Mutating a nanobody against a RelE/ParE family toxin, step by step

The target is a type II toxin-antitoxin system RelE/ParE family toxin from Collinsella, and the binder is a nanobody. Each chain is numbered sequentially from its first residue.

Target sequence: MTYRIRVVPALTERLGEITTYIRDDLGLPKSASMLYDDLEAKFAVIEEFPRAYMVDKDASRAIGEEIRGVSIRSFKLLYWIDDAEQTVLAFAILFRGEDPKALSKNTFLL
Starting binder sequence: EVQLVESGGGLVQAGGSLRLSCVASGITIGDNTLAWYRQPPGNERDWVATILFRSTSYADSVKGRFTVSRDNAKNTLYLQMNSLEPEDTATYYCWDYNYNIWGQGTLVTVSS

The two are predicted to dock like this:
């Protein structure tokens, strides 16, 4: 049983900002490419095993839903599982150590 | 150097279909996060669809009618638009999130 991953626009915008900074400002195009490769590998695991990665207690408390997180280099991807639709909503990528308290349920409705 | 060029727009009757193309040059789009946006006359650009790896996402207004895809061998992003409605009338733009660039747009007009 595989789940579909949907991404919200805010996540894709943030990914673009991160990779543009790494590639262009830092001059590290291979590191930017490797971030995408690592993200793709995590997506593949989540599609097959949406509960493979741990519940993020801080994000879950902030949003009021069960939120899971997976580390990708110096970042953490946050996602929510909709079992009824067999869909995973990937909605945020945070720098490790960033405070998720600003997140709310409205964060992933966009 | 880096360019996105949309094509495939035109006049179509309600209920009809169109396929838009966005050809990239100066970059390889296979791993990029790509999207379609549209700008109805006199309005702001609205998000339509995004593709990242195998993941696709759609605005509620187009779900079930539009399909985003890409052909890496042709370095081309597609938007298949079915069951078109007059509200779909807009200039359609492709967007590359990795390079932060827009295409020039292609006009779709849906007549009732």
């Amino acid at each position: 049983m595989t789940y579909r991953i949907r991404v919200v626009p805010a996540l894709t915008e943030r990914l673009g900002e991160i990779t543009t900074y790494i590639r262009d400002d830092l001059g590290l195009p291979k590191s930017a490419s490797m971030l995408y490769d690592d993200l793709e590998a995590k997506f593949a695991v989540i599609e097959e095993f949406p509960r493979a990665y741990m519940v993020d207690k801080d994000a879950s408390r902030a949003i009021g839903e069960e939120i899971r997180g997976v580390s990708i280099r110096s970042f953490k991807l946050l996602y929510w599982i909709d079992d009824a639709e067999q869909t995973v909503l990937a909605f945020a990528i945070l720098f490790r150590g960033e405070d998720p308290k600003a997140l709310s349920k409205n964060t992933f409705l966009l | 150097e880096v360019q996105l060029v949309e094509s495939g727009g035109g006049l179509v009757q309600a209920g009809g279909s169109l396929r838009l193309s966005c050809v990239a040059s100066g970059i390889t789009i296979g791993d990029n996060t790509l999207a379609w946006y549209r700008q109805p006359p006199g309005n702001e650009r609205d998000w339509v669809a995004t593709i990242l790896f195998r993941s696709t996402s759609y605005a509620d207004s187009v779900k079930g009618r539009f399909t985003v895809s890409r052909d890496n061998a042709k370095n081309t992003l597609y938007l298949q638009m079915n069951s078109l409605e007059p509200e779909d009338t807009a200039t359609y733009y492709c967007w590359d999130y990795n390079y932060n660039i827009w295409g020039q747009g292609t006009l779709v007009t849906v007549s009732s």

Every structure and every binding outcome below is computed, the outcomes being judged from modelled complexes; nothing here was measured in a laboratory.

The first step applies Y97E to the starting design, which serves as the first running best. Y97 sits in the binder's third loop, CDR3, and packs against T12 and E13 of the target. Benchmarked against the running best, the Y97E variant is predicted to rank far lower for binding. The model gives no dependable placement for E97, so the contacts cannot explain the drop. What is certain is that a broad aromatic ring gives way to a smaller, charged side chain. Y97 stays.

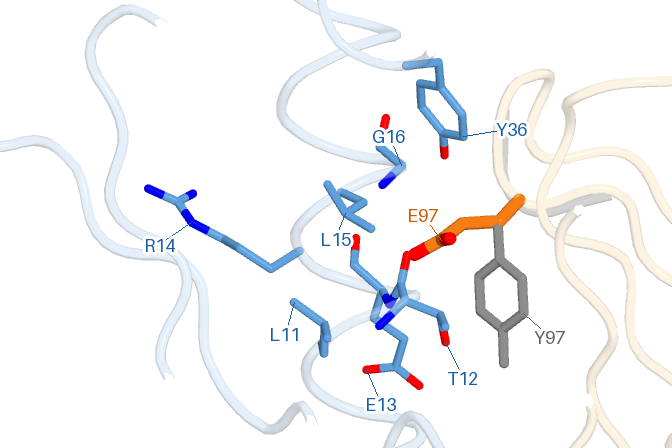
Y97E, laid onto the earlier design's pose, with the old side chain gray, the new one orange and target residues including T12, E13 and Y36 blue. Throughout, dashed lines are the polar contacts of just the one model drawn; only those that persist from model to model count as bonds in the text.

The second step tries Y97H at the same place, where the tyrosine touches T12 and E13. If the binder is given Y97H, it will likely bind the target about as well as before, according to the prediction. H97 packs on T12 and hydrogen-bonds to both its side chain and its backbone. These polar contacts probably offset the lost packing on E13. The running best is unchanged.

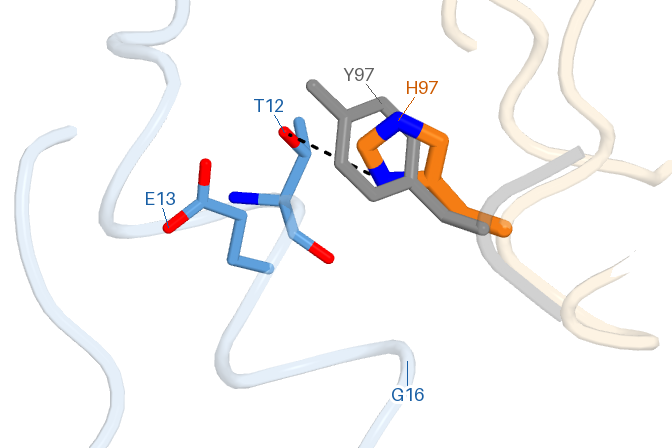
Y97H beside the target's T12, E13 and G16.

The third step is Y97W, again replacing the tyrosine that rests on T12 and E13. With Y97W, the predicted association of this binder with the target seems to deteriorate badly. No reliable pose emerges for W97. Tryptophan is aromatic like tyrosine but larger, so its extra bulk may be the problem. Y97 remains.

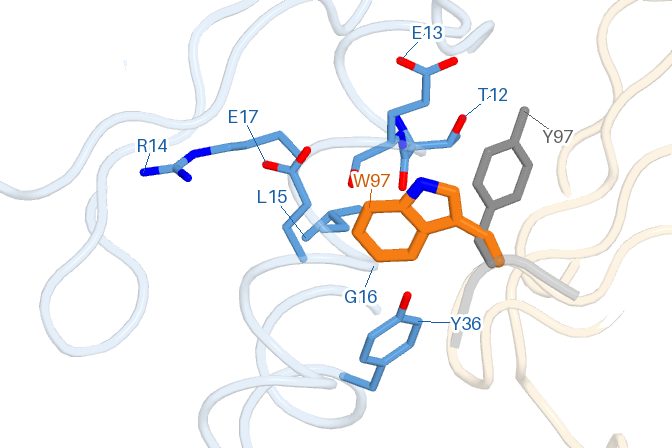
Y97W, laid onto the earlier design's pose, near the target's T12, E13, L15 and Y36.

The fourth step moves to CDR2, the second loop, with S55I. S55 packs on the target's I5 and its side chain hydrogen-bonds to the I5 backbone. Looking at S55I, the predicted binding verdict is favorable, by a plain margin. I55 gives up that hydrogen bond but packs on both I5 and F43. Elsewhere, the backbone of the binder's Y58 gains a hydrogen bond to R6, while L52 loses its packing on F43. A greasy side chain probably suits these hydrophobic neighbors better than a small polar one. I55 is carried forward.

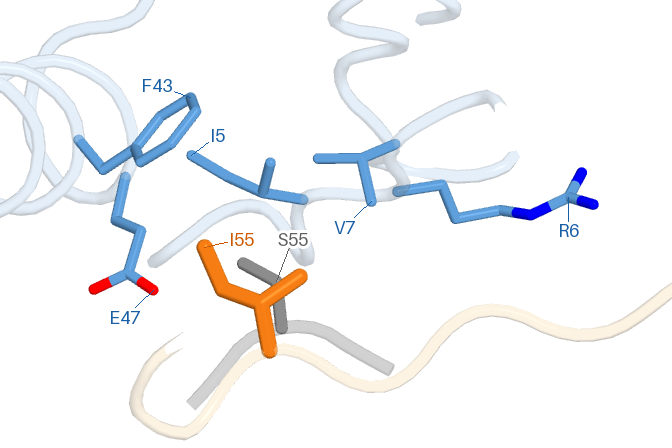
S55I beside the target's I5, R6, V7, F43 and E47.

The fifth step returns to position 97 with Y97F. In the running best, Y97 hydrogen-bonds to T12 as well as packing on T12 and E13. Benchmarked against the running best, the Y97F variant is predicted to rank about equally for binding. F97 keeps the packing but not the hydrogen bond, and the backbone of the binder's N98 loses one to T20. The ring's packing seems to matter more here than the tyrosine's hydroxyl. Y97 is kept.

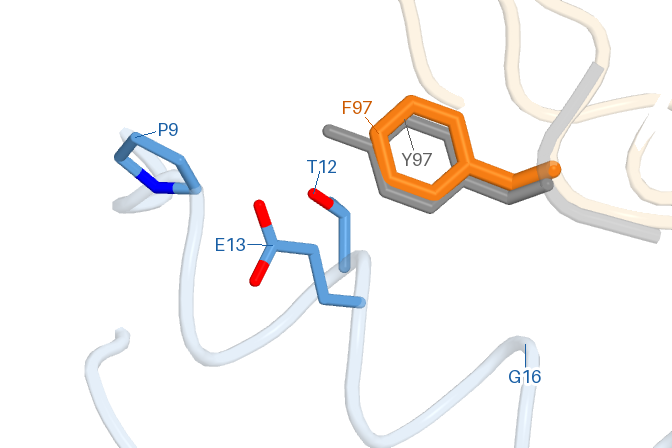
Y97F beside the target's P9, T12, E13 and G16.

The sixth step is S57M, also in CDR2. S57 packs on the target's V7, and its side chain hydrogen-bonds to the V7 backbone. If the binder is given S57M, it will likely bind the target far worse, the model suggests. M57 has no trustworthy pose. Methionine is longer and lacks the hydroxyl, so losing the hydrogen bond, gaining bulk, or both may be to blame. S57 stays.

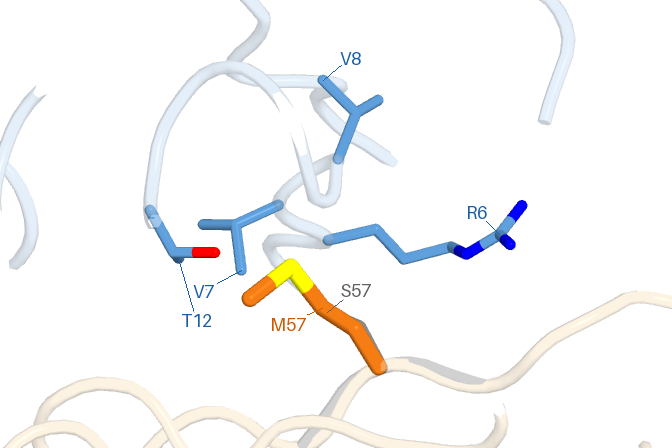
S57M, laid onto the earlier design's pose, near the target's R6, V7, V8 and T12.

The seventh step makes two mutations together, R54K in CDR2 and Y97R in CDR3. R54 has no steady contact with the target in the running best, while Y97 holds T12 and E13. With R54K and Y97R, the predicted association of this binder with the target seems to deteriorate severely. Neither new residue can be placed with confidence. R54K preserves the positive charge, whereas Y97R swaps an aromatic ring for a charge, but the pair cannot show which change does the harm. Both are dropped.

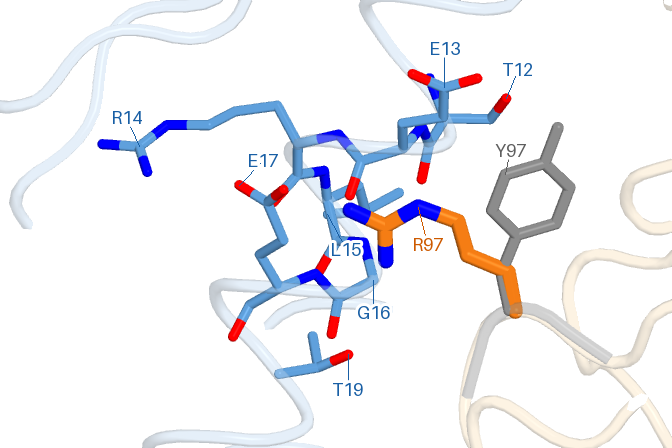
Y97R, laid onto the earlier design's pose, near the target's T12, E13, E17 and T19.

The eighth step is D31R in CDR1, the first loop. In the running best, D31 does little more than graze the target's Y36. Looking at D31R, the predicted binding verdict is strongly favorable. R31 forms salt bridges with D37 and E40, packs on Y36 and hydrogen-bonds to the Y36 backbone. The likely reason is charge: a positive side chain suits this acidic patch, where an aspartate would be repelled. R31 joins I55 in the running best.

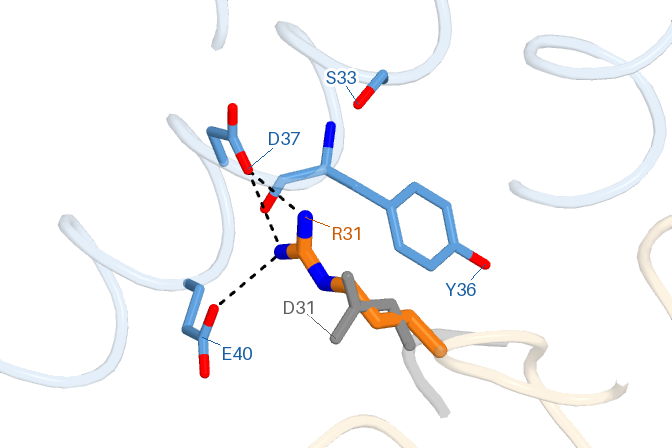
D31R beside the target's S33, Y36, D37 and E40.

The ninth step is T33N, also in CDR1. T33 packs on the target's T12 and hydrogen-bonds to Y36. Benchmarked against the running best, the T33N variant is predicted to rank lower for binding. N33 still packs on T12 and hydrogen-bonds to its backbone, and the binder's T50 now packs on T12 too. The hydrogen bond to Y36 is gone, however, and its loss may outweigh these gains. T33 is retained.

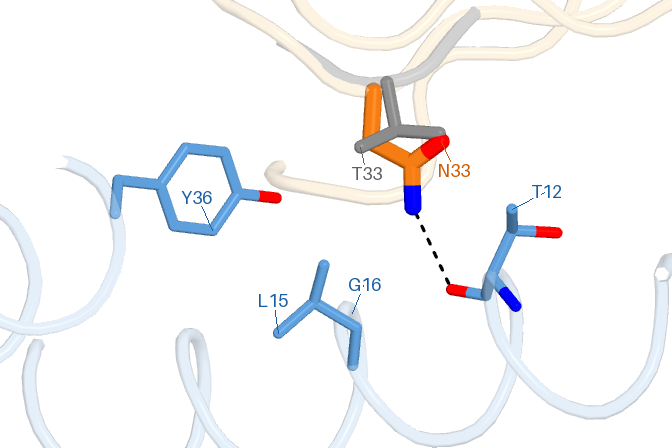
T33N beside the target's T12, L15, G16 and Y36.

The tenth step combines T33N with Y97E. As before, T33 reaches T12 and Y36, and Y97 holds T12 and E13. If the binder is given both mutations, it will likely bind the target better, the prediction says. N33 now hydrogen-bonds to Y36 as well as to the T12 backbone, and packs on both residues. E97 packs on T12 and hydrogen-bonds to its side chain and to the E13 backbone. The binder also gains contacts from T50 to T12, I55 to V7 and N98 to T19, while L52 loses L15. Polar side chains probably suit this patch when they settle together. Each mutation fared poorly alone, though Y97E was tried alone only in the starting design, so the credit belongs to the combination. Both are carried forward.

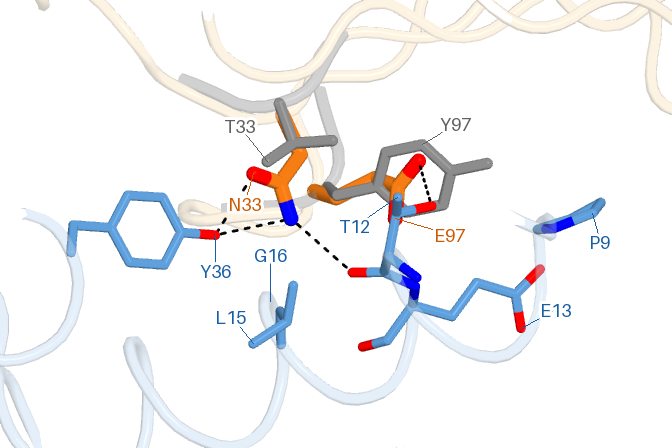
T33N and Y97E beside the target's P9, T12, E13, L15, G16 and Y36.

The eleventh step pairs L52I with I55F in CDR2. L52 packs on the target's Y36 and F43, and I55 on I5, V7 and F43. With L52I and I55F, the predicted association of this binder with the target seems to deteriorate greatly. Neither side chain gets a dependable pose. All the residues involved are hydrophobic, so shape is a likelier culprit than polarity, but the two changes cannot be separated. L52 and I55 stay.

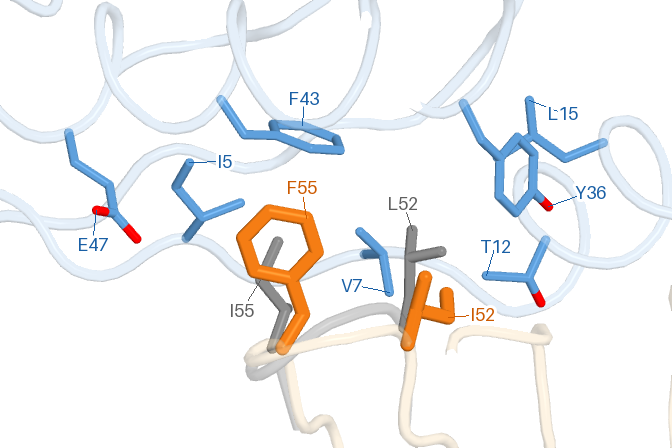
L52I and I55F, laid onto the earlier design's pose, near the target's I5, V7, Y36 and F43.

The twelfth step is R31S. R31 now forms salt bridges with the target's D37 and E40, packs on Y36, and hydrogen-bonds to the side chain and backbone of S33. Looking at R31S, the predicted binding verdict is strongly unfavorable. S31 has no reliable pose. Serine is short and uncharged, so it cannot replace the salt bridges, which probably explains much of the loss. R31 is kept.

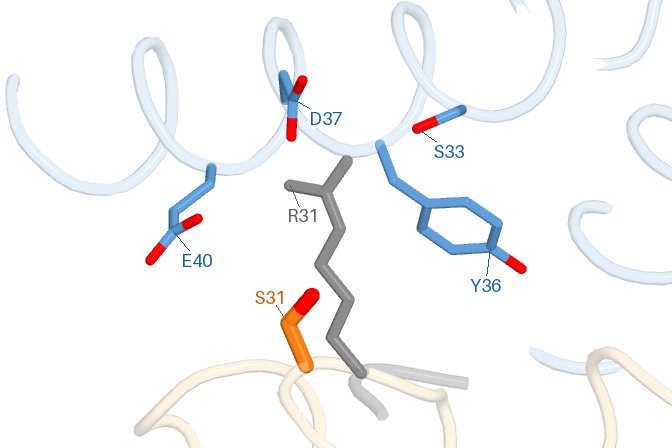
R31S beside the target's S33, Y36, D37 and E40.

The thirteenth step joins L52Y and R54K. L52 packs on the target's Y36 and F43, and R54 forms a salt bridge with E47. Benchmarked against the running best, the double variant is predicted to rank far lower for binding. Neither new residue is placed with confidence. Lysine keeps the charge, while tyrosine adds bulk and a polar group at a greasy contact, so L52Y may be the costlier change, but this step cannot prove it. Both are rejected.

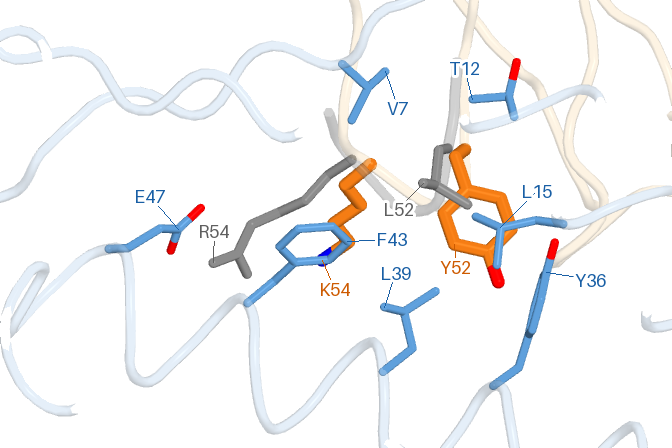
L52Y and R54K, laid onto the earlier design's pose, near the target's Y36, L39, F43 and E47.

The fourteenth step is N32D in CDR1, where N32 makes no steady contact with the target. If the binder is given N32D, it will likely bind the target no differently, as far as the model can tell. D32 makes no steady contact either, though L52 loses its packing on F43. The added charge probably matters little because nothing on the target engages it. N32 remains.

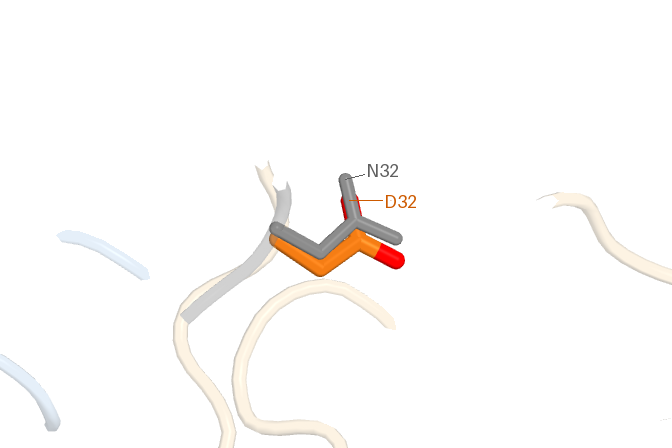
N32D, with no target residue close enough to be drawn.

The fifteenth step pairs L52T with Y99W. L52 packs on the target's Y36 and F43, and Y99, in CDR3, packs on R23. With L52T and Y99W, the predicted association of this binder with the target seems to deteriorate sharply. Neither replacement has a trustworthy pose. Threonine is smaller and more polar than leucine, which may weaken the greasy contact, but Y99W could also contribute. Both original residues stay.

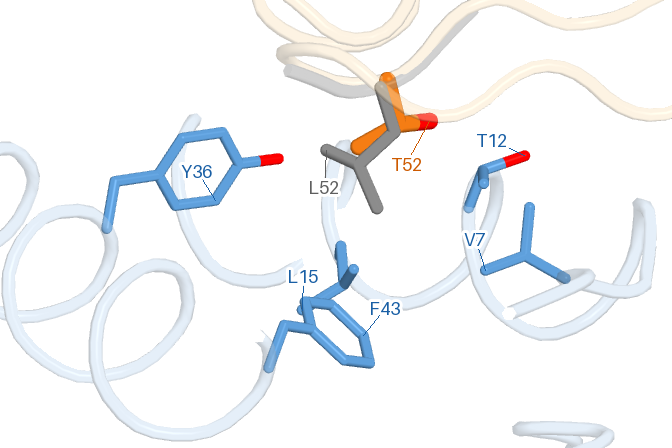
L52T, laid onto the earlier design's pose, near the target's V7, T12, L15, Y36 and F43.

The sixteenth step is T50V in CDR2, where T50 packs on the target's T12. Looking at T50V, the predicted binding verdict is neutral. V50 packs on T12 just as before, probably because valine and threonine are similar in size. Yet E97 now lies near the like-charged E13, and R54 loses its salt bridge with E47; the contacts do not show why these changes leave the verdict level. T50 is kept.

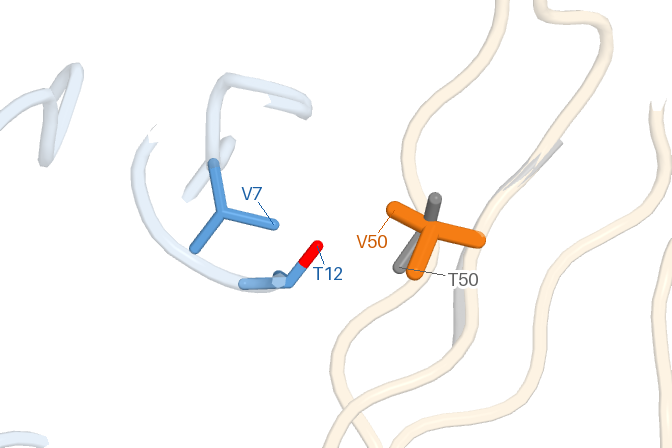
T50V beside the target's V7 and T12.

The seventeenth step combines R31N with S57T. R31 holds S33, Y36, D37 and E40 as described above, and S57 packs on V7 and hydrogen-bonds to its backbone. Benchmarked against the running best, this variant is predicted to rank far lower for binding. Neither new residue is placed reliably. Asparagine lacks the charge for salt bridges, as serine did, so R31N is a plausible cause; S57T keeps a hydroxyl but adds bulk, and its share is unknown. Neither is adopted.

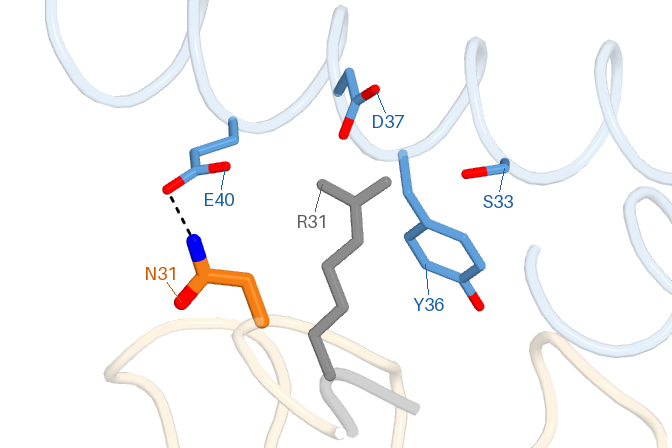
R31N beside the target's S33, Y36, D37 and E40.

The overall best is therefore the design from the tenth step, carrying D31R, T33N, S55I and Y97E. It is predicted to bind far better than the starting design, with a confidently modelled interface.

Final binder sequence: EVQLVESGGGLVQAGGSLRLSCVASGITIGRNNLAWYRQPPGNERDWVATILFRITSYADSVKGRFTVSRDNAKNTLYLQMNSLEPEDTATYYCWDENYNIWGQGTLVTVSS

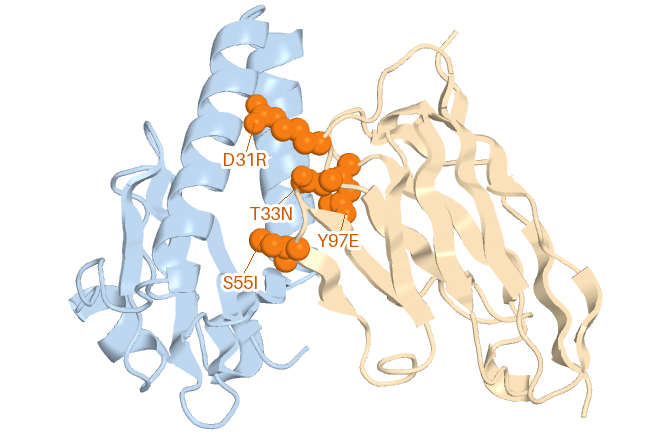
The whole final complex, with the target pale blue, the binder pale orange, and the side chains that differ from the start shown as orange spheres.

What do the predictions favor against this target? At position 31, they favor a long, positive side chain facing D37 and E40. Arginine fits; aspartate and serine fare much worse, as does asparagine in a paired test. At 55, isoleucine suits the hydrophobic surface of I5, V7 and F43, while phenylalanine fails alongside L52I.

Positions 33 and 97 are best read together. Asparagine and glutamate work as a pair, hydrogen-bonding around T12, E13 and Y36, but neither helps alone in the backgrounds tried. With T33 in place, tyrosine, phenylalanine and histidine are about equal at 97, while tryptophan looks too large.

At 57, a small serine that hydrogen-bonds to the V7 backbone is the safest choice. Leucine at 52 packs on Y36 and F43, and every replacement fails, though always beside a second mutation. The same doubt covers lysine at 54, where arginine can pair with E47. Position 50 accepts threonine or valine, and 32 tolerates an added charge. The things to avoid, then, are negative charge facing D37 and E40, extra bulk at 57 or 97, and changes to several packed CDR2 residues at once.